A histidine on a helix of ClpS, the ATP-dependent Clp protease adapter protein from Verrucomicrobiota, offers a binder both a ring to lean on and nitrogens for hydrogen bonding. Here a 94-residue minibinder covers that helix and the loop preceding it.

Target: MPPVTTPERRTIELPREDTDSQLDTPWSVVIHNDPVNLMSYVTHVIRKIFGYPEREAQRLMLQVHEQGRSIVWTGARERAEHYVRELHGFQLLSTIERAD

Starting binder: SALERPSAFLSREVMRKARRRAGRSPRLRALLDELARLQSIFSTKVRQDIALDAATGGRGSAARLRALLREIREVLARIRARFREVIAEVARLD

Predicted structure:
């Protein structure tokens, strides 16, 4: 019956270039090992901030401990910056970097 | 790329060097003893935060969480300061 459908696909007008760049070049949040942090604390903070299951948080923590760093989240730059600030509030060493 | 390279953390090496040199430096021995004490305090506060989260489903009192985070921040600052002193003393003994 009615072609409801068709939606006019709203082509959401993407804001010019800036939005496309952010979507096409995600940013990673990295936790770095630090000589004084406990493995259980790092695991606990990962669960608290990102809501990951215990097993995934432990896997990421082991990467920090054994490899010196772990990519714990990837996405838009503004959110990555927010997560780094939260991680700093829990006294973890963290940075963002492009996920190329 | 840099993301794929393992980075060796210096803490194990520094602590190994420090323990080997502690017999020659009373200052280094005192620093290591203080680090052990501070790590025990930090571990206790982490257990307190974990227990609080378990008891409240992650929604403990905001005032309590802020107080605990303040205590954790203080202990970690002390640990970091002493670890920097360990690094300096090991370098001096080299």
């Amino acid at each position: 019956m009615p072609p409801v459908t068709t939606p006019e696909r709203r082509t959401i007008e993407l804001p010019r270039e800036d939005t496309d760049s952010q979507l096409d070049t995600p940013w990673s949040v990295v936790i770095h090992n630090d000589p004084v942090n406990l493995m259980s604390y790092v695991t606990h903070v990962i669960r608290k901030i990102f809501g990951y299951p215990e097993r995934e948080a432990q896997r990421l923590m082991l990467q920090v401990h054994e490899q010196g760093r772990s990519i714990v989240w990837t996405g838009a730059r503004e959110r990555a910056e927010h997560y780094v600030r939260e991680l700093h509030g829990f006294q973890l060493l963290s940075t963002i970097e492009r996920a190329d | 790329s840099a993301l794929e390279r393992p980075s060796a953390f210096l803490s194990r090496e520094v602590m190994r060097k420090a323990r080997r040199r502690a017999g020659r430096s009373p200052r280094l021995r005192a620093l290591l003893d203080e680090l052990a004490r501070l790590q025990s305090i930090f571990s206790t506060k982490v257990r307190q935060d974990i227990a609080l989260d378990a008891a409240t489903g992650g929604r403990g009192s905001a005032a309590r969480l802020r107080a605990l985070l303040r205590e954790i921040r203080e202990v970690l600052a002390r640990i970091r300061a002493r670890f920097r002193e360990v690094i300096a003393e090991v370098a001096r003994l080299d």

All structures and outcomes below come from computer prediction, and none from an assay. Each mutant is built on, and compared with, the incumbent, the best design so far.

The first mutant combines Leu10→Gln in binder helix 1 with Phe83→Tyr in helix 3. Leu10 has no lasting contact, while Phe83 rests on target Pro35. Once these mutations are introduced, the binder is predicted to bind more tightly, and it becomes the incumbent. The pose shifts, and binder Arg12 and Arg80 lose hydrogen bonds. Tyr83 stays on Pro35 and Gln10 finds no steady partner, so the contacts leave the gain unexplained.

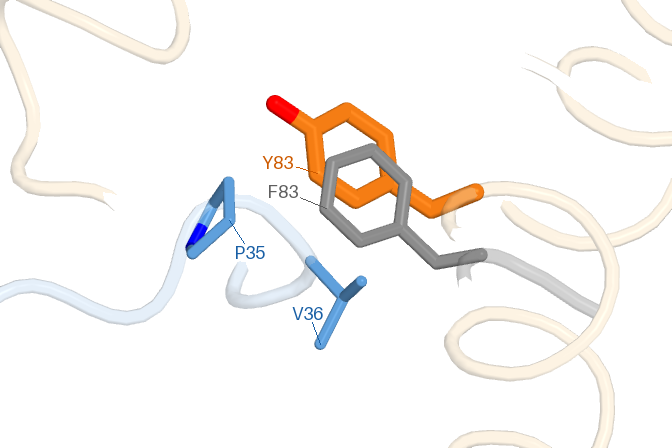
Phe83→Tyr beside target Pro35 and Val36, with the old side chain gray, the new one orange and the target's residues blue. These views use one predicted model apiece and draw its polar contacts as dashes; the text counts only contacts that most of the models share.

Ser7→Asp alters the binder's N-terminal loop, where the serine grazes target Asn33. The mutant's computed affinity is higher, and the mutation is kept. Asp7 pairs backbone to backbone with target Met39 and hydrogen bonds to Ser40, while binder Phe9 reaches target His65. Fastening a loose loop to the start of a target helix probably accounts for the gain.

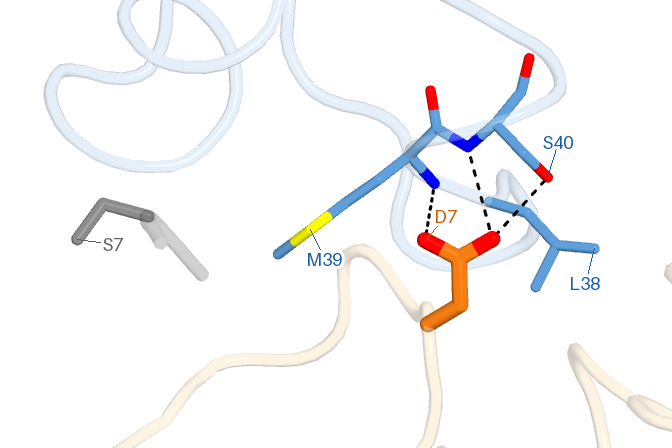
Ser7→Asp near target Leu38, Met39 and Ser40, with the old binder laid onto the new pose.

Phe42→Gln and Asp49→Tyr in helix 2 come with Ala77→Arg and Ile87→Leu, both off the interface. Phe42 lies against target Asn37, Leu38 and Tyr41; Asp49 bonds to target His44 and Lys48. Following these mutations, the modelled complex is more stable, and all four are carried forward. Gln42 hydrogen bonds to the backbone of target Val36, Tyr49 leans on His44, and binder Asp53 gains a hydrogen bond to that histidine. Helix 2 seems better seated, though no single mutation can be credited.

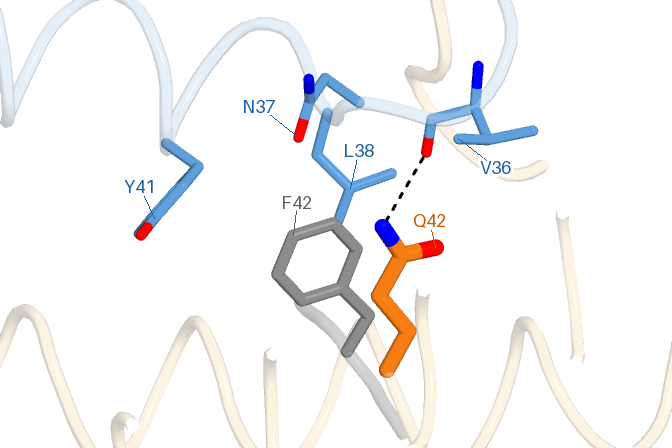
Phe42→Gln among target Val36, Asn37, Leu38 and Tyr41.

Arg80→Leu replaces a helix 3 residue that forms a salt bridge with target Asp34, touches Val36 and, in the incumbent, again hydrogen bonds to the Gln91 backbone. With leucine here, predicted binding is far weaker. Only the Val36 contact survives at this position, and the pose moves. Leucine can mimic arginine's hydrocarbon stem, so the charged tip is probably what is missed.

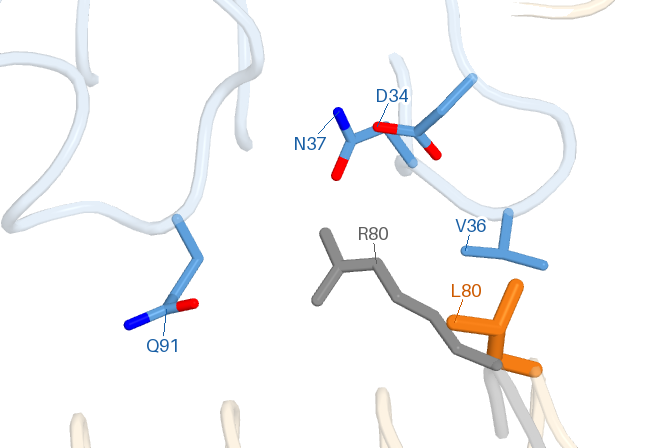
Arg80→Leu with target Asp34, Val36, Asn37 and Gln91.

Phe9→Ala is paired with Thr56→Gly, which lies away from the target. In the incumbent, binder Phe9 nestles among target residues including Pro35, Met39, Val42, Met61 and His65. The expected affinity is lower, and the incumbent stands. Ala9 holds no steady contact and the pose shifts. Losing the ring may be responsible, but glycine could also loosen helix 2.

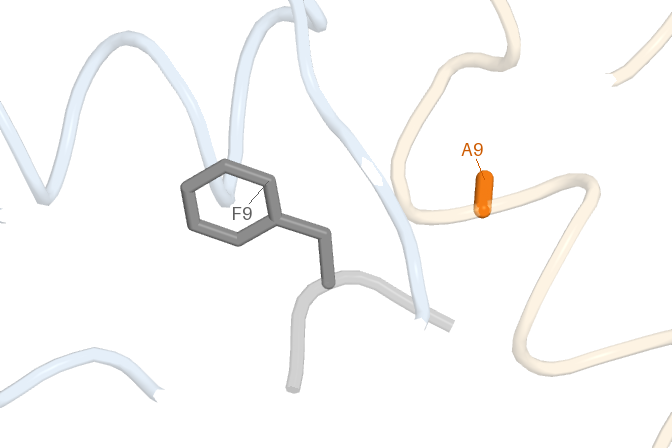
Phe9→Ala, with the old binder laid onto the new pose and no target residue near enough to draw.

Ser43→Thr and Asp53→Phe both fall in helix 2. Ser43 brushes target Leu38, whereas Asp53 hydrogen bonds to His44 and forms a salt bridge with Lys48. Following the pair, the computed complex is far less stable, and no reliable pose emerges. Phenylalanine can make neither polar interaction, a likely cause, although the threonine is not tested alone.

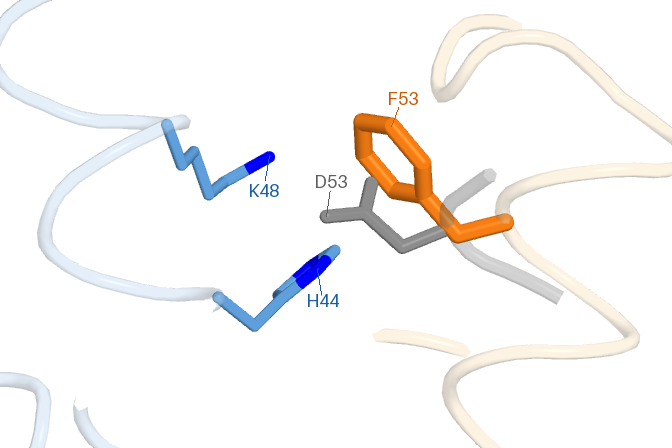
Asp53→Phe near target His44 and Lys48, with the mutant laid onto the earlier design's pose.

Ile50→Ser and Leu69→Asn make two hydrophobic residues polar. Ile50 sits against target Ser40 and His44, and Leu69, in helix 3, against Phe90. Once both are introduced, the binder is predicted to be much weaker. Asn69 keeps Phe90 and hydrogen bonds to His44, but Ser50 loses contact and binder Asp53 gives up its own bond to the histidine. The new bond apparently cannot repay the lost packing.

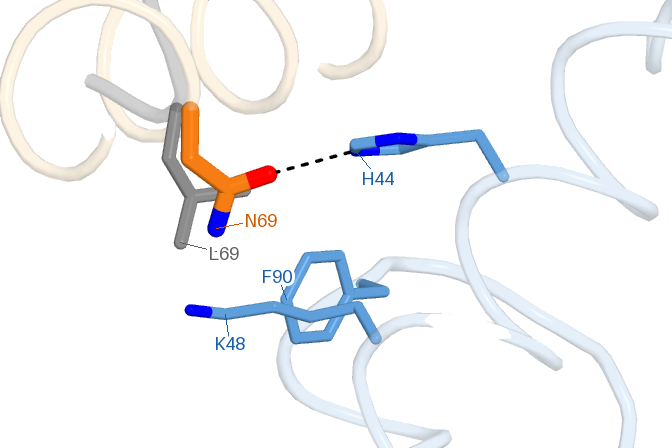
Leu69→Asn with target His44, Lys48 and Phe90, the old binder laid onto the new pose.

Asp7→Thr and Ile50→Val change the loop residue bound to target Met39 and Ser40, and the isoleucine touching Ser40 and His44. Computed affinity falls far below the incumbent's. Thr7 bonds instead to target Asp34, Asn37 and His65 as the loop slides along, and Val50 retains only His44. Either the displaced loop or the shorter side chain could be responsible, despite the fresh contacts.

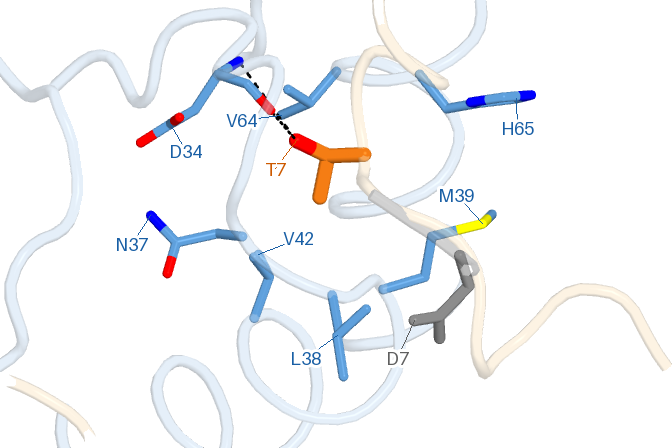
Asp7→Thr near target Asp34, Asn37, Met39 and His65, with the old binder laid onto the new pose.

Tyr83→Glu removes the ring covering target Pro35 and Val36. The modelled complex is much less stable, and the binder cannot be placed with confidence. This nonpolar patch presumably suits an aromatic face better than a carboxylate, which may also be repelled by nearby target Asp34.

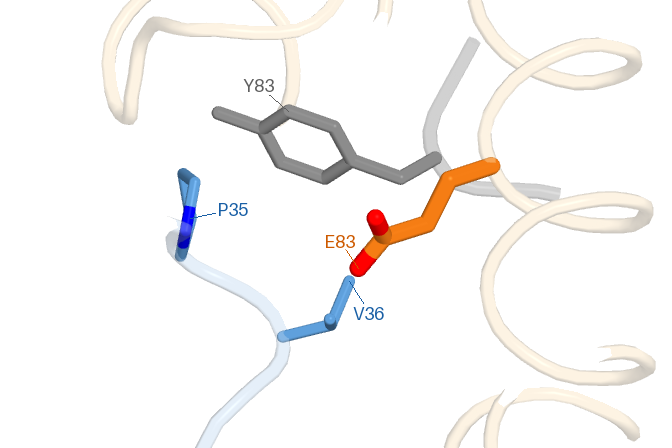
Tyr83→Glu beside target Pro35 and Val36.

Ala8→Asn and Ser11→Leu flank the start of helix 1. Ala8 skims the target from Pro35 to Met39, and Ser11 has no steady partner. With both in place, the binder is predicted to be tighter, and it becomes the incumbent. Leu11 rests on target Val36 and pairs its backbone with Pro35, binder Gln10 bonds to target Asn33, and Asn8 only grazes Leu38. The leucine's nonpolar contact is a plausible, though not isolated, source of the gain.

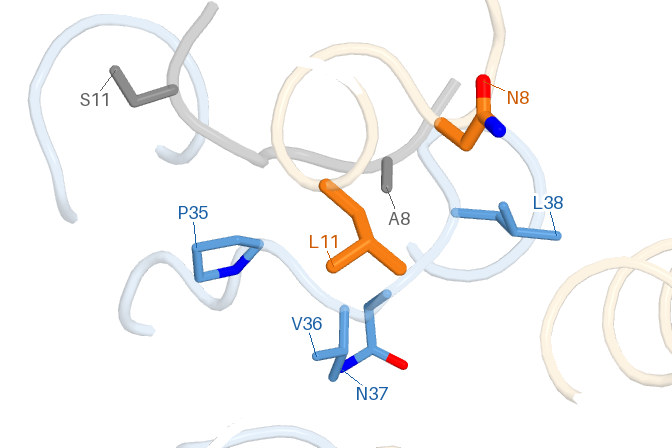
Ala8→Asn and Ser11→Leu along target Pro35, Val36, Asn37 and Leu38.

Gln39→Asn shortens a helix 2 residue that brushes target Leu38, and Thr56→Ser alters one with no contact. The expected affinity is about the same, so the incumbent stays. Asn39 touches Leu38 just as lightly, and conservative changes at the rim seem to matter little.

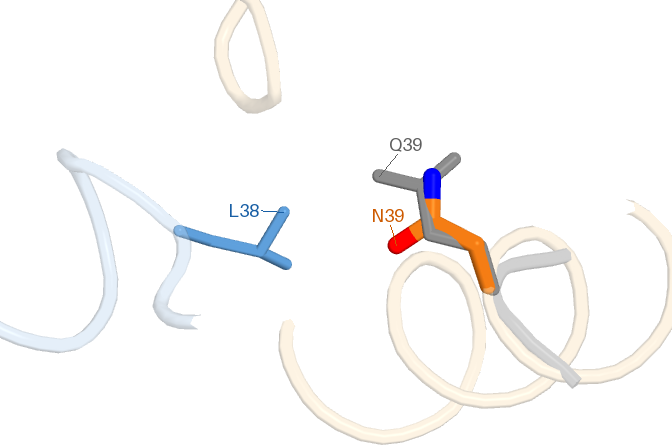
Gln39→Asn next to target Leu38.

Phe9→Tyr and Gln39→Met also modify light contacts: in the present incumbent Phe9 only grazes target His65, as Gln39 does Leu38. Following these mutations, the computed complex is about equally stable, and neither is kept. Both new residues lack steady contacts, suggesting that this pose depends little on either position.

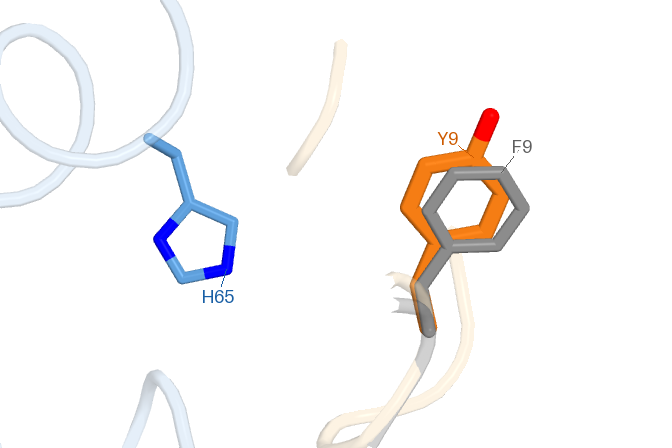
Phe9→Tyr near target His65.

Ala2→Arg, Leu3→Glu, Leu11→Gly and Val46→Asn arrive together. Ala2 skims target Met39, Leu62 and Glu66; Leu3 rests on Leu62, Leu11 on Pro35 and Val36, and Val46, in helix 2, on Leu38 and Tyr41. The mutant is predicted to be a far weaker binder. Arg2 and Glu3 lose touch, Gly11 only brushes Pro35, and Asn46 keeps Tyr41 alone. The combined loss of nonpolar surface probably outweighs the new packing of binder Phe9.

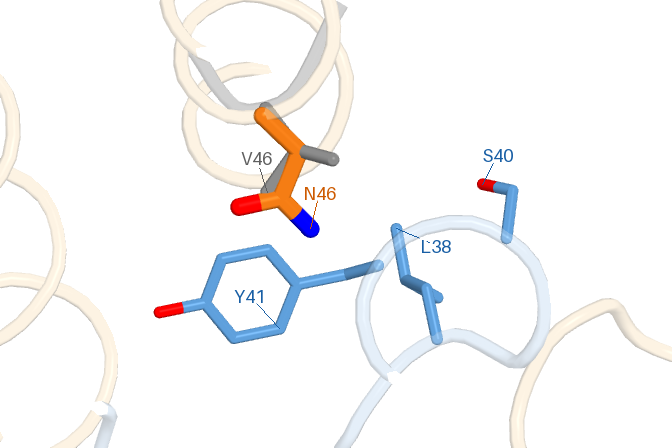
Val46→Asn with target Leu38, Ser40 and Tyr41.

Gln42→Asn and Arg73→Thr shorten residues that hydrogen bond to the target backbone, at Val36 and Gly89 respectively. Computed affinity is essentially unchanged, and the incumbent remains. Both bonds vanish, although Thr73, in helix 3, still touches target Gln91. These bonds may be worth little more than the bonds to water that they replace.

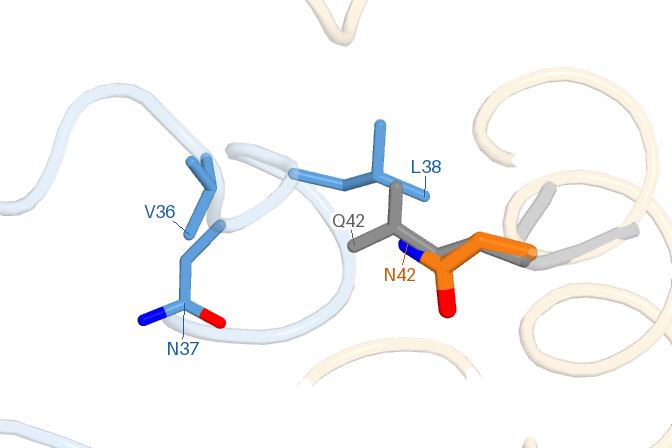
Gln42→Asn beside target Val36, Asn37 and Leu38.

Gln10→Asn, Gln39→Phe, Ile50→Gly and Leu69→Arg span the binder's three helices. Gln10 now hydrogen bonds to target Asn33 and His65, Gln39 brushes Leu38, Ile50 meets Ser40 and His44, and Leu69 meets Phe90. The predicted complex is far less stable, with no trustworthy pose. The causes cannot be separated, but the result agrees with the earlier mutants that trimmed Ile50.

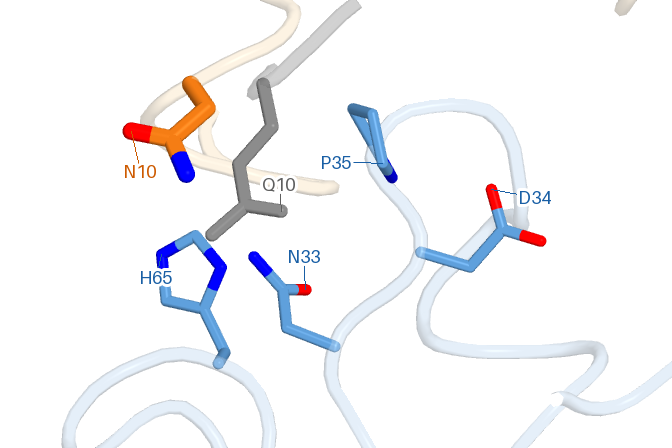
Gln10→Asn among target Asn33, Asp34, Pro35 and His65.

Leu3→Phe, Gln10→Phe, Leu69→Met and Tyr83→Phe change the residues on target Leu62, on Asn33 and His65, on Phe90, and on Pro35 and Val36, respectively. Once they are introduced, modelled binding is much weaker. Met69 and Phe83 preserve their predecessors' contacts, but Phe3 leaves Leu62, and Phe10 touches Asn33 and Pro35 without hydrogen bonding. Losing the glutamine's amide is one reasonable explanation among several.

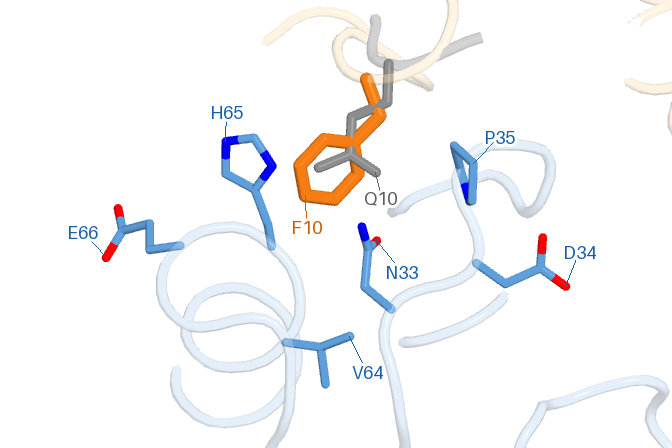
Gln10→Phe near target Asn33, Pro35 and His65.

Ala2→Asp and Asp7→His alter the loop, where Ala2 makes only glancing contacts and Asp7 engages target Leu38, Met39 and Ser40. The expected affinity roughly matches the incumbent's, and the mutant is set aside. Asp2 has no steady partner, and His7 retains just the backbone pairing with Met39. That pairing, absent with serine and threonine, may matter more than the carboxylate itself.

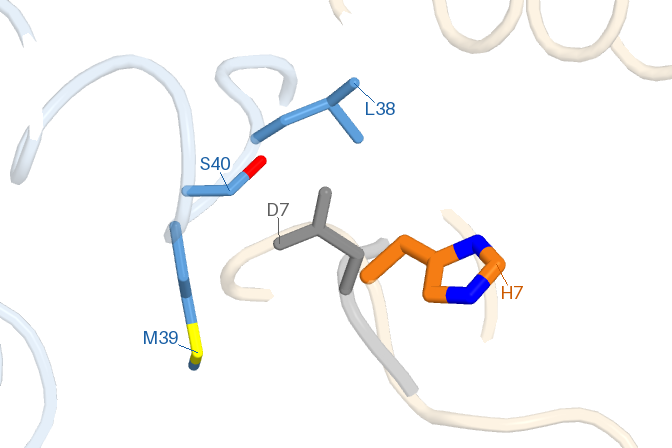
Asp7→His with target Leu38, Met39 and Ser40.

Gln39→Arg and Asp53→Ala replace a light contact with target Leu38 and the bonds to His44 and Lys48. Following them, the computed complex is far less stable. The pose shifts, Arg39 bonds to the backbone of target Pro35 and Val36, and Ala53 only grazes His44. Both a large and a small replacement for Asp53 have accompanied steep losses, which points to its carboxylate, though neither was made alone.

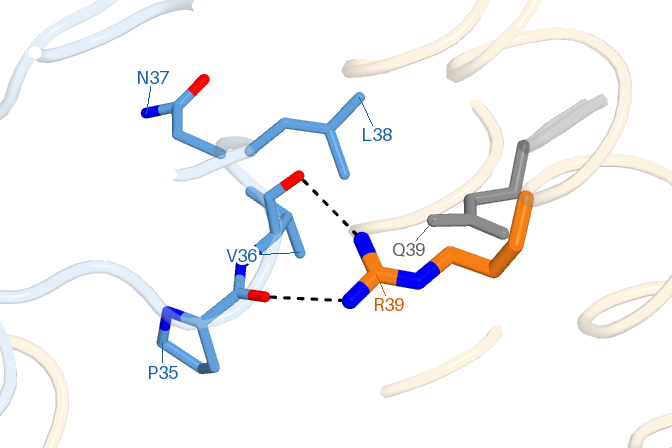
Gln39→Arg along target Pro35, Val36, Asn37 and Leu38.

The best design overall is the incumbent established by Ala8→Asn and Ser11→Leu. It also carries Ser7→Asp, Leu10→Gln, Phe42→Gln, Asp49→Tyr, Ala77→Arg, Phe83→Tyr and Ile87→Leu, and is predicted to bind far better than the starting design, with a confidently modelled interface.

Final binder: SALERPDNFQLREVMRKARRRAGRSPRLRALLDELARLQSIQSTKVRQYIALDAATGGRGSAARLRALLREIREVLRRIRARYREVLAEVARLD

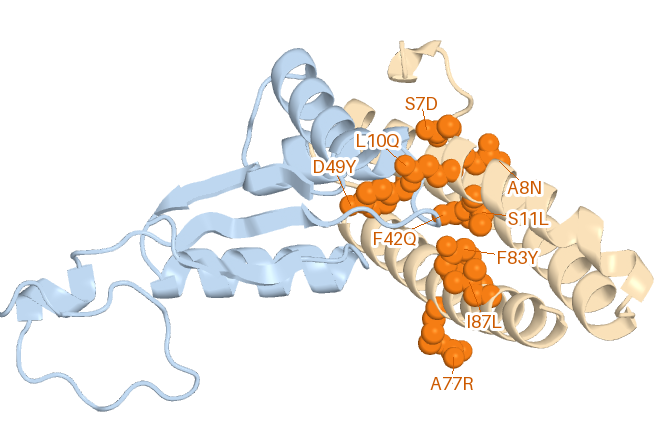
The whole final complex, with the target pale blue, the binder pale orange and side chains that differ from the start as orange spheres.

The predictions favor a binder that grips the target loop from Asn33 to Leu38 and the helix beyond it. The clearest evidence, from single mutations, supports arginine at binder position 80 facing target Asp34, an aromatic ring at 83 over Pro35 and Val36, and a residue at 7, such as aspartate, that pairs its backbone with Met39.

Combined mutations suggest aspartate at binder position 53 for target His44 and Lys48, isoleucine at 50 against Ser40 and His44, and glutamine at 10 between Asn33 and His65. They also favor aliphatic side chains at 3, 11, 46 and 69, meeting target Leu62, Val36, Leu38 and Phe90 respectively, while positions 42 and 73 tolerate shorter polar residues. The changes to avoid are removing either salt bridge, placing an acid over Pro35, and shrinking the hydrophobic contacts or making them polar, even when a new hydrogen bond appears in exchange.